The target is a pectinesterase inhibitor from Corchorus olitorius. The site addressed here spans its N-terminus, several helical segments and a loop, and the binder is an antibody Fv. Every structure and outcome below is a computational prediction, and none comes from an assay.

Target sequence: MVCTQRYDNALYALNMTAIPAFDEKNYYEAYHAVSIAGHCATTCNDVCNEGGLTMFQQHNNEIYAFTSVVQSLLIKLVPADQL

Starting design: VH: QVQLTESGPGLVAPSQSLSITCTVSGFSLTDNEVHWVRQPPGKGLEWLVVIDYDGAKDYNSALKSRLSISKDNSKSQVFLKMNSLQTDDTAMYYCARLSGRYYWGQGTTLTVSS VL: DIELTQSPATLSVTPGDSVSLSCRASQSIDFFLHWYQQKSHESPRLLIKYAKTLESGIPSRFSGSGSGTDFTLSINSVETEDFGMYFCQQNGTDEWTFGGGTKLEIK

Computed backbone of the complex, before any changes:
């Protein structure tokens, strides 16, 4: 599995979607975009586990942990009727 | 400046194999991926395969059994091989870097004809 | 794999007209949809990244919209240099796919 595209997609989801949505107080869209970025990292973990490339697994785990923390903070701002 | 240049045989007989080289400059194959995409005459674009900086690969599933991709980082070259050519493999073949800013080669034509 | 269906196959327009081109994905690809222009005998040219983001150097008359499965490329006031082929492309999965294309031609 090629991970360059997954990292580019994650970067776009965070910088160009999640942050602007948060600034506009669209917290559901910010939450969704951060979730997309976290899933990009977990997709790369599948390849690392199969191929034995543990150093990329650490980077993917760090990205996933970071996005998970951000999601847990954002969900507190999302209106209950959008969940 | 970033540049990708394809070179290949031009004309090949059916059932033979294609070998095409993509030579890159302005970026390193140790930091970047390269894609192969083809376009039959008068038709659309078809993605074939990618090789990433670390040698990881993803393939068009319909063509995977006939495709092989490799690279030589020190020569800045990416190699595409396709086996068992048929006339419908006739196309323009492009290599491209499709992350960050996108760059395409000019393409090289392959004709498969007896 | 993800199928991308572009419509219409051909648009015949006069310069100055505004047009919209459709791309529909067989399943959700979030916003991982990109638009290309290709003129005769040229390599593809990226217009729009991630459904909506205009690539540097592309005229502002081009814009993109949509997410999920339905995407639109809009050209406000078509110019003579805009005639050619337009392709959508997705990279939301491991296997990249292109749409079949829309030909924009002079009426």
């Amino acid at each position: 599995m090629v991970c360059t595209q997954r990292y580019d997609n994650a970067l776009y989801a965070l910088n160009m979607t999640a942050i602007p949505a948060f600034d506009e107080k669209n917290y559901y869209e910010a939450y969704h975009a951060v979730s997309i970025a976290g899933h990009c990292a977990t997709t790369c973990n599948d390849v690392c586990n199969e191929g034995g490339l543990t150093m990329f697994q650490q980077h993917n785990n760090e990205i996933y942990a970071f996005t998970s923390v951000v999601q847990s903070l954002l969900i507190k701002l999302v209106p209950a009727d959008q969940l | 400046q970033v540049q990708l240049t394809e070179s290949g045989p031009g004309l090949v007989a059916p059932s033979q194999s294609l070998s095409i080289t993509c030579t890159v400059s302005g970026f390193s194959l140790t930091d970047n991926e390269v894609h192969w995409v083809r376009q039959p005459p008068g038709k659309g674009l078809e993605w074939l395969v990618v090789i990433d900086y670390d040698g990881a690969k993803d393939y068009n599933s319909a063509l995977k059994s006939r495709l092989s991709i490799s690279k030589d980082n020190s020569k800045s070259q990416v190699f595409l091989k396709m086996n068992s050519l048929q006339t419908d493999d006739t196309a323009m073949y492009y290599c491209a870097r499709l992350s960050g800013r996108y760059y395409w080669g000019q393409g090289t034509t392959l004709t498969v004809s007896s | 794999d993800i199928e991308l269906t572009q419509s219409p196959a051909t648009l015949s327009v006069t310069p100055g007209d505004s047009v919209s081109l459709s791309c529909r994905a067989s399943q959700s690809i979030d916003f991982f949809l990109h638009w290309y222009q290709q003129k005769s005998h040229e390599s593809p040219r990226l217009l729009i990244k991630y459904a909506k983001t205009l690539e540097s150097g592309i005229p502002s008359r081009f814009s993109g919209s949509g997410s999920g499965t339905d995407f639109t490329l809009s050209i406000n006031s078509v110019e003579t240099e805009d005639f050619g082929m337009y392709f959508c492309q997705q990279n939301g999965t491991d296997e990249w796919t292109f749409g079949g294309g829309t030909k924009l031609e002079i009426k």

H: and L: mark the binder's heavy and light chains, and residues without a prefix belong to the target. Numbering is sequential along each chain and follows no antibody scheme. Each mutant is built on and compared with the working design, the best so far.

## Mutant 1

Would adopting H:K57H + L:F32K + L:N91D improve predicted binding? No, it is a large setback.

Originally, L:Phe32 packs against Asn9 and Ile36, L:Asn91 touches Gln5 and hydrogen-bonds through its backbone to Asn9, and H:Lys57 grazes Met1 and Val2. The mutant cannot be placed reliably on the target. New charges at packed positions may be costly, but no single substitution can be blamed.

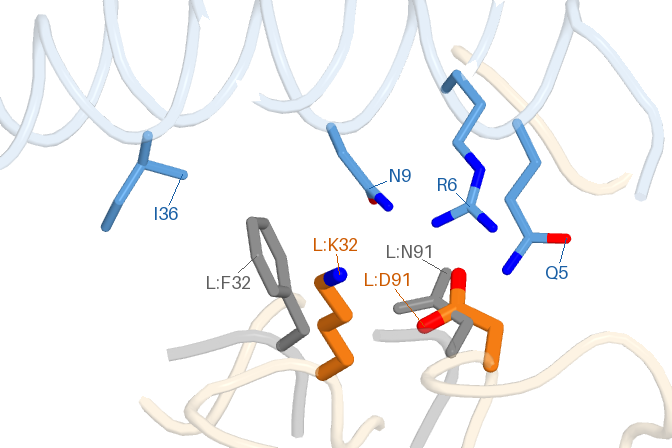
L:N91D and L:F32K near Gln5, Arg6, Asn9 and Ile36, with old side chains gray, new ones orange and target residues blue. These views use one predicted model apiece and draw its polar contacts as dashes; the description keeps to bonds found in a majority of the models.

## Mutant 2

Is H:Y53I a gain, a loss or neutral for binding? A predicted gain, and it joins the working design.

In CDR-H2, H:Tyr53 rests against Phe56, whereas isoleucine reaches both Met55 and Phe56, as its neighbour H:Asp54 now does too. The smaller, branched side chain probably fits this hydrophobic patch better.

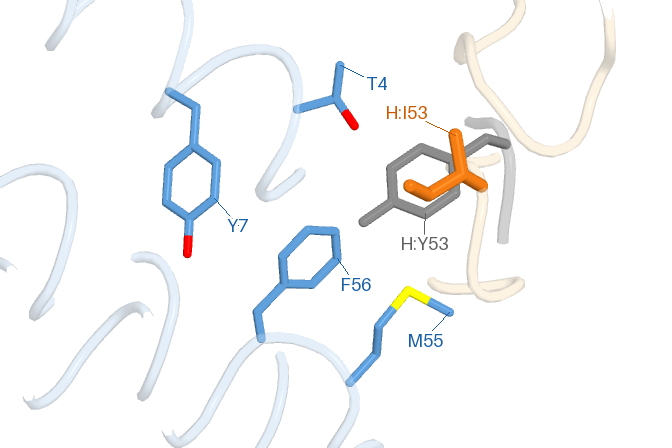
H:Y53I beside Thr4, Tyr7, Met55 and Phe56.

## Mutant 3

For modelled binding, is L:D30F an upgrade or a downgrade? Neither; it is a sideways move and is not kept.

Phenylalanine at this CDR-L1 position retains the aspartate's contact with Ile36 and adds His32, but the extra packing brings no clear benefit.

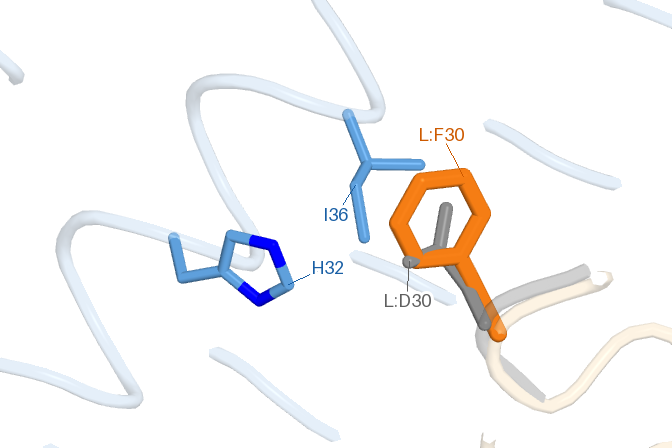
L:D30F beside His32 and Ile36.

## Mutant 4

Would you expect H:G100R to destabilise the complex? No, predicted stability stays about the same, and glycine remains.

Both residues hydrogen-bond to Asp8 through the CDR-H3 backbone. The arginine side chain forms no salt bridge with that aspartate, which may be why it adds nothing.

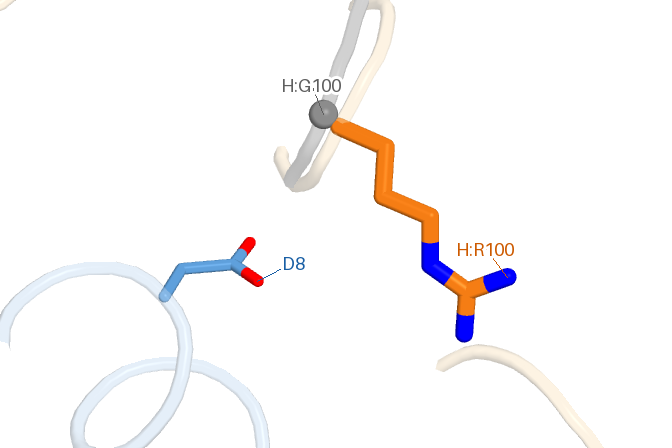
H:G100R beside Asp8.

## Mutant 5

Does H:D54E lose or gain affinity? It is predicted to lose affinity.

Glutamate still packs against Met55 and Phe56, but nearby H:Asp52 loses its hydrogen bonds to the Cys3 and Thr4 backbone and the Thr4 side chain. Since the charge is unchanged, the added length may be what disturbs CDR-H2.

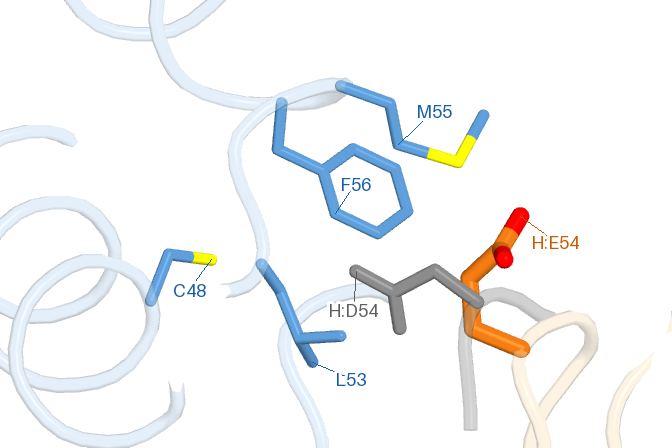
H:D54E with Cys48, Leu53, Met55 and Phe56.

## Mutant 6

Does predicted binding survive H:D54I intact? No, it weakens greatly.

Isoleucine keeps Phe56 and trades Met55 for Leu53, and the same H:Asp52 hydrogen bonds disappear. A hydrophobic residue looks suited to these neighbours, yet its packing apparently cannot repay the lost polar contacts.

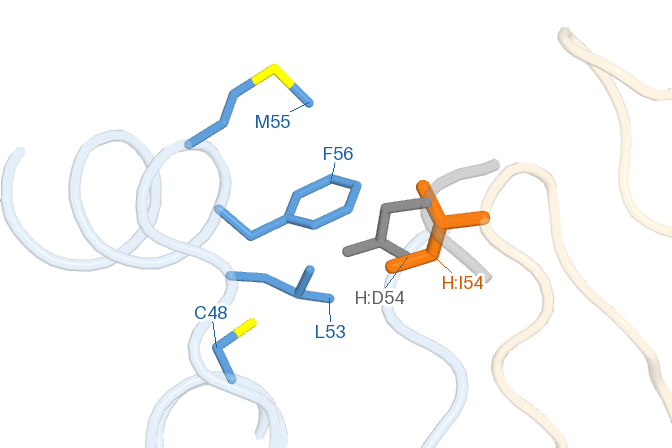
H:D54I with Cys48, Leu53, Met55 and Phe56.

## Mutant 7

Would switching to L:F32N improve the working design? No, the prediction is a major setback.

Without the ring that lies against Asn9 and Ile36, no dependable bound arrangement emerges. A small polar amide probably cannot replace that broad surface. Losing this ring could also be enough to explain the first mutant.

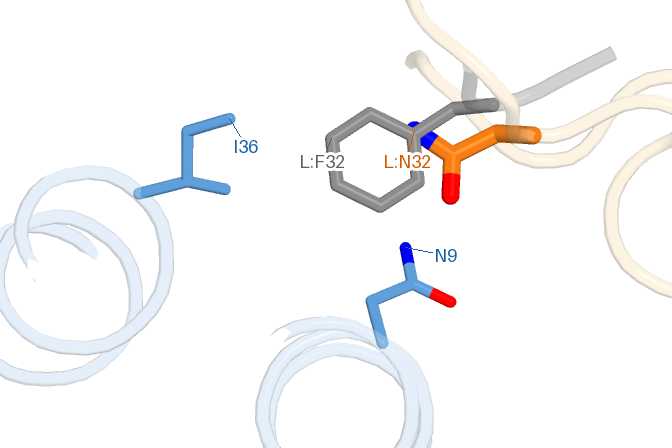
L:F32N beside Asn9 and Ile36.

## Mutant 8

Does H:I53L + L:F31W + L:G92L count as a gain, a loss or neutral? A loss in computed binding.

H:Leu53 keeps Met55 and Phe56. L:Trp31 retains the phenylalanine's contacts with Tyr12, Ala13 and Ile36 and adds Thr17, His32 and Ala33. L:Leu92 finds no stable partner where glycine brushed Met1, and nearby L:Asp94 loses a backbone hydrogen bond to Met1. CDR-L3 may be disturbed, though the substitutions' effects cannot be separated.

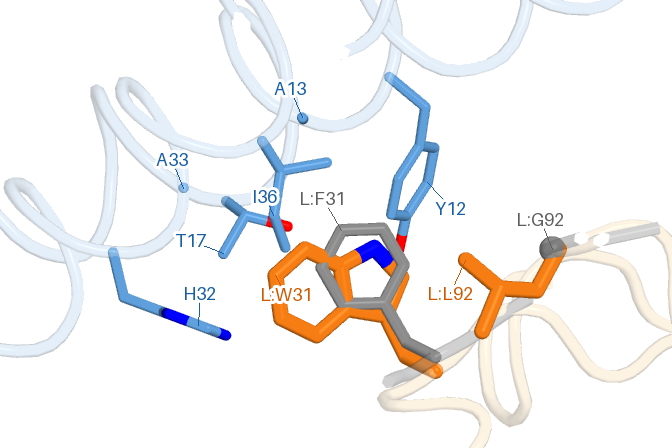
L:F31W and L:G92L with Tyr12, Ala13, Thr17, His32, Ala33 and Ile36.

## Mutant 9

Is H:D58E + L:D30F + L:W96P an upgrade or a downgrade? A predicted upgrade, and all three substitutions carry forward.

H:Glu58 keeps the aspartate's hydrogen bond to the Met1 backbone, adds packing against Met1, Val2 and Val47, and forms a salt bridge with Arg6. L:Phe30 again adds His32, while L:Pro96 largely gives up the tryptophan's packing against Gln5. Glutamate's longer reach is a plausible contributor, but it is never tested alone.

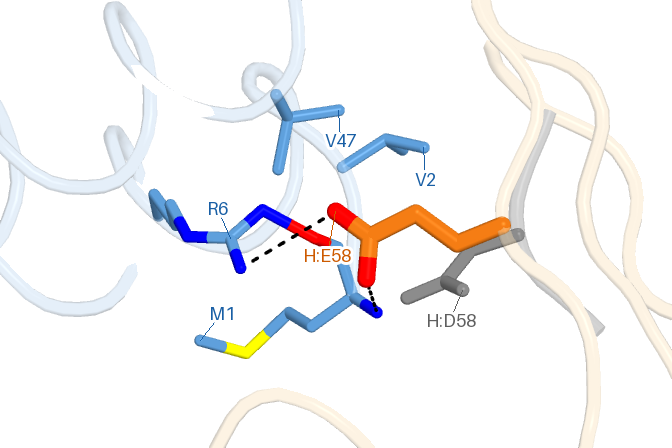
H:D58E among Met1, Val2, Arg6 and Val47.

## Mutant 10

Should H:S99L be expected to destabilise the complex? Yes, the modelled complex is less stable.

Serine in CDR-H3 only skims Thr4 and Asp8, while leucine packs against both and Gln5. However, H:Leu98 loses its backbone hydrogen bond to Gln5, and H:Glu33 loses its packing with Val2 and Thr4. The added bulk seems to displace useful neighbours.

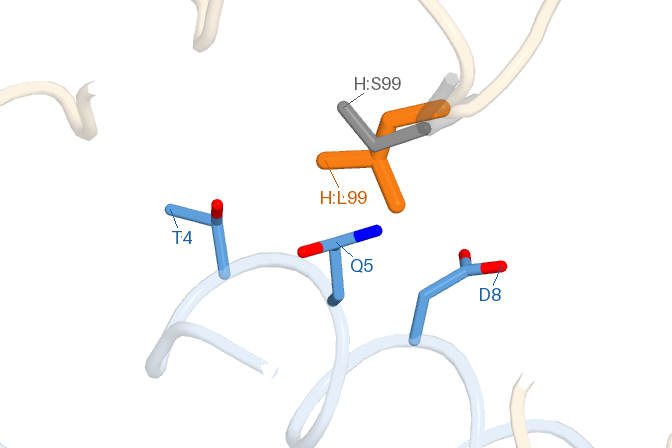
H:S99L beside Thr4, Gln5 and Asp8.

## Mutant 11

Does affinity rise or fall with H:D54E + H:L98F + H:S99G? Predicted affinity falls.

H:Glu54 holds Met55 but lets go of Phe56. H:Phe98 lacks the leucine's backbone hydrogen bond to Gln5, and H:Gly99, like serine, makes little contact. H:D54E is unfavourable alone in an earlier design, so it may contribute here alongside the CDR-H3 changes.

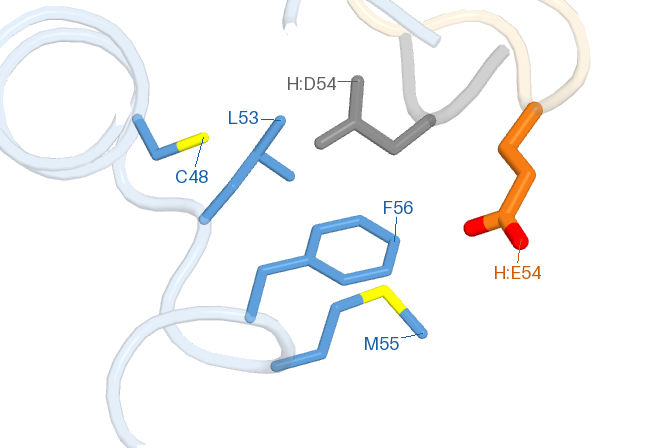
H:D54E near Cys48, Leu53, Met55 and Phe56.

## Mutant 12

Does binding come through L:F31T intact? Yes, it is predicted to improve, and threonine enters the working design.

L:Phe31 packs against Tyr12, Ala13, Thr17 and Ile36, whereas threonine merely brushes Tyr12 and Thr17. Next door, L:Phe30 now spreads onto Ala13, Thr17 and Ala33. The adjacent rings may compete for one helical surface, so that shrinking one lets the other settle.

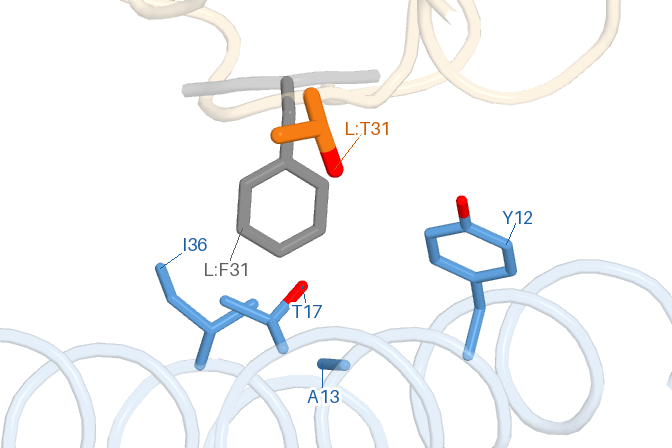
L:F31T with Tyr12, Ala13, Thr17 and Ile36.

## Mutant 13

Would taking up L:F32I improve modelled binding? No, it is a severe setback.

Isoleucine keeps Asn9 but misses Ile36, and L:Phe30 loses Ala13. With asparagine also faring badly here, the position appears to need the ring's size and shape as well as its hydrophobicity.

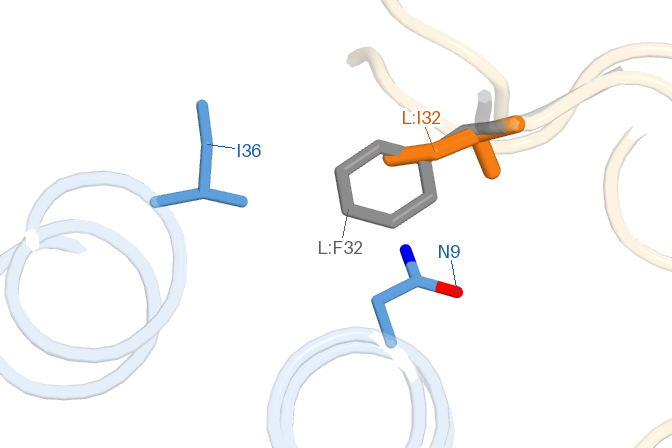
L:F32I beside Asn9 and Ile36.

## Mutant 14

Gain, loss or neutral: which describes L:T53H + L:N91H + L:P96T? A predicted loss.

In CDR-L2, L:His53 packs against Tyr12 in place of the threonine's hydrogen bond. L:His91 keeps the backbone bond to Asn9, but neither it nor L:Thr96 retains its predecessor's packing against Met1. H:Leu98 also loses its bond to Gln5. Any of these changes could contribute.

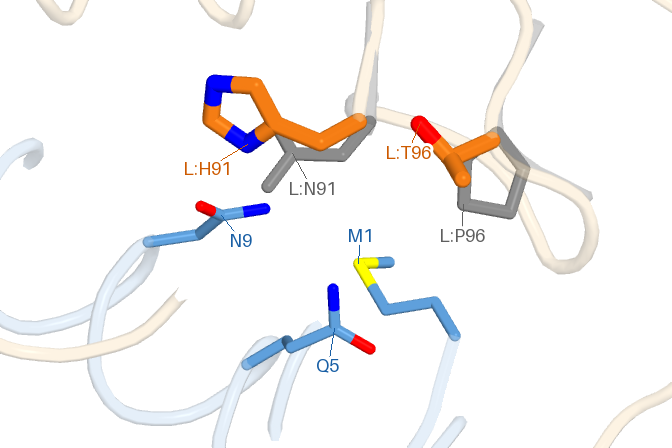
L:N91H and L:P96T with Met1, Gln5 and Asn9.

## Mutant 15

Does L:Y50F upgrade or downgrade computed binding? Neither; it stays about level, and tyrosine is retained.

Removing this CDR-L2 hydroxyl removes hydrogen bonds to Asp8 and Asn9, while the ring packs against Asp8, Asn9 and Tyr12. Those bonds may bring little net benefit, since the same groups can bond with water when unbound.

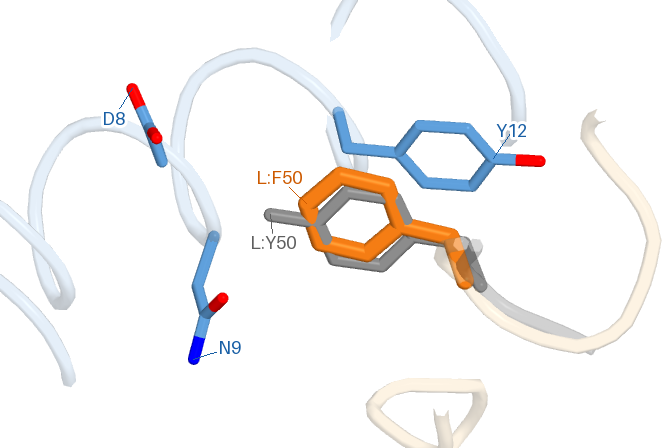
L:Y50F beside Asp8, Asn9 and Tyr12.

## Mutant 16

Would you expect H:D54L + H:K57R + H:L98T to destabilise the complex? Yes, predicted stability drops sharply.

H:Leu54 preserves packing against Met55 and Phe56, and H:Arg57 stays as peripheral as lysine. However, H:Thr98 loses the backbone bond to Gln5, and H:Asp52 loses its bonds to the Cys3 and Thr4 backbone. This echoes the single substitutions of H:Asp54, without isolating that position as the cause.

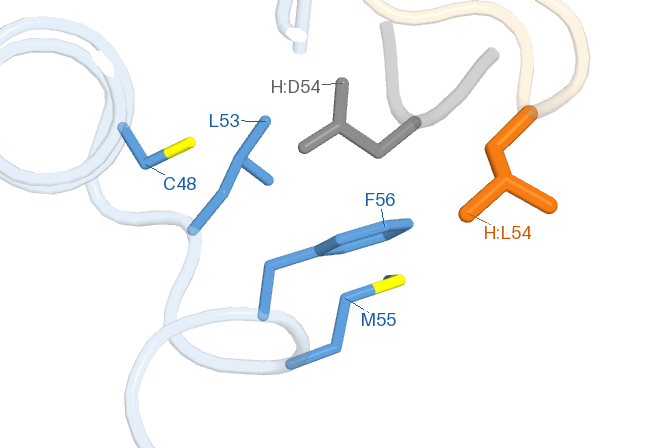
H:D54L with Cys48, Leu53, Met55 and Phe56.

## What the target wants

The best design is mutant 12, which carries H:Y53I + H:D58E + L:D30F + L:F31T + L:W96P. It is predicted to bind far better than the start, with a confidently modelled interface.

Final design: VH: QVQLTESGPGLVAPSQSLSITCTVSGFSLTDNEVHWVRQPPGKGLEWLVVIDIDGAKEYNSALKSRLSISKDNSKSQVFLKMNSLQTDDTAMYYCARLSGRYYWGQGTTLTVSS VL: DIELTQSPATLSVTPGDSVSLSCRASQSIFTFLHWYQQKSHESPRLLIKYAKTLESGIPSRFSGSGSGTDFTLSINSVETEDFGMYFCQQNGTDEPTFGGGTKLEIK

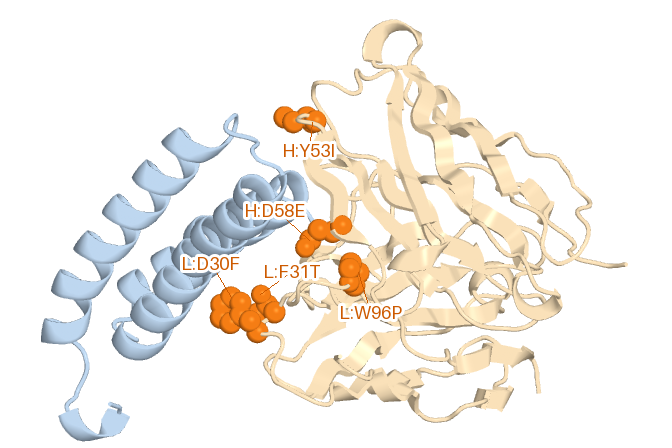
The whole final complex, with the target pale blue, the binder pale orange and side chains that differ from the start as orange spheres.

Around the target's N-terminus, the predictions favor acidic side chains: H:Asp52 hydrogen-bonding to Cys3 and Thr4, and H:Glu58 and L:Asp94 pairing with Arg6. Against Met55 and Phe56, they favor branched, hydrophobic H:Ile53 beside short H:Asp54. CDR-H3 contributes backbone hydrogen bonds from H:Leu98 to Gln5 and from H:Gly100 to Asp8.

On the helices, they favor well-placed rings: L:Phe32 against Asn9 and Ile36, tyrosine or phenylalanine at L:50 against Asn9 and Tyr12, and L:Phe30 with small L:Thr31 beside it.

They disfavor removing the L:Phe32 ring, making H:Asp54 longer or hydrophobic, and adding bulk at H:Ser99. Extra packing at one residue is a poor guide to predicted binding when its neighbours lose their hydrogen bonds.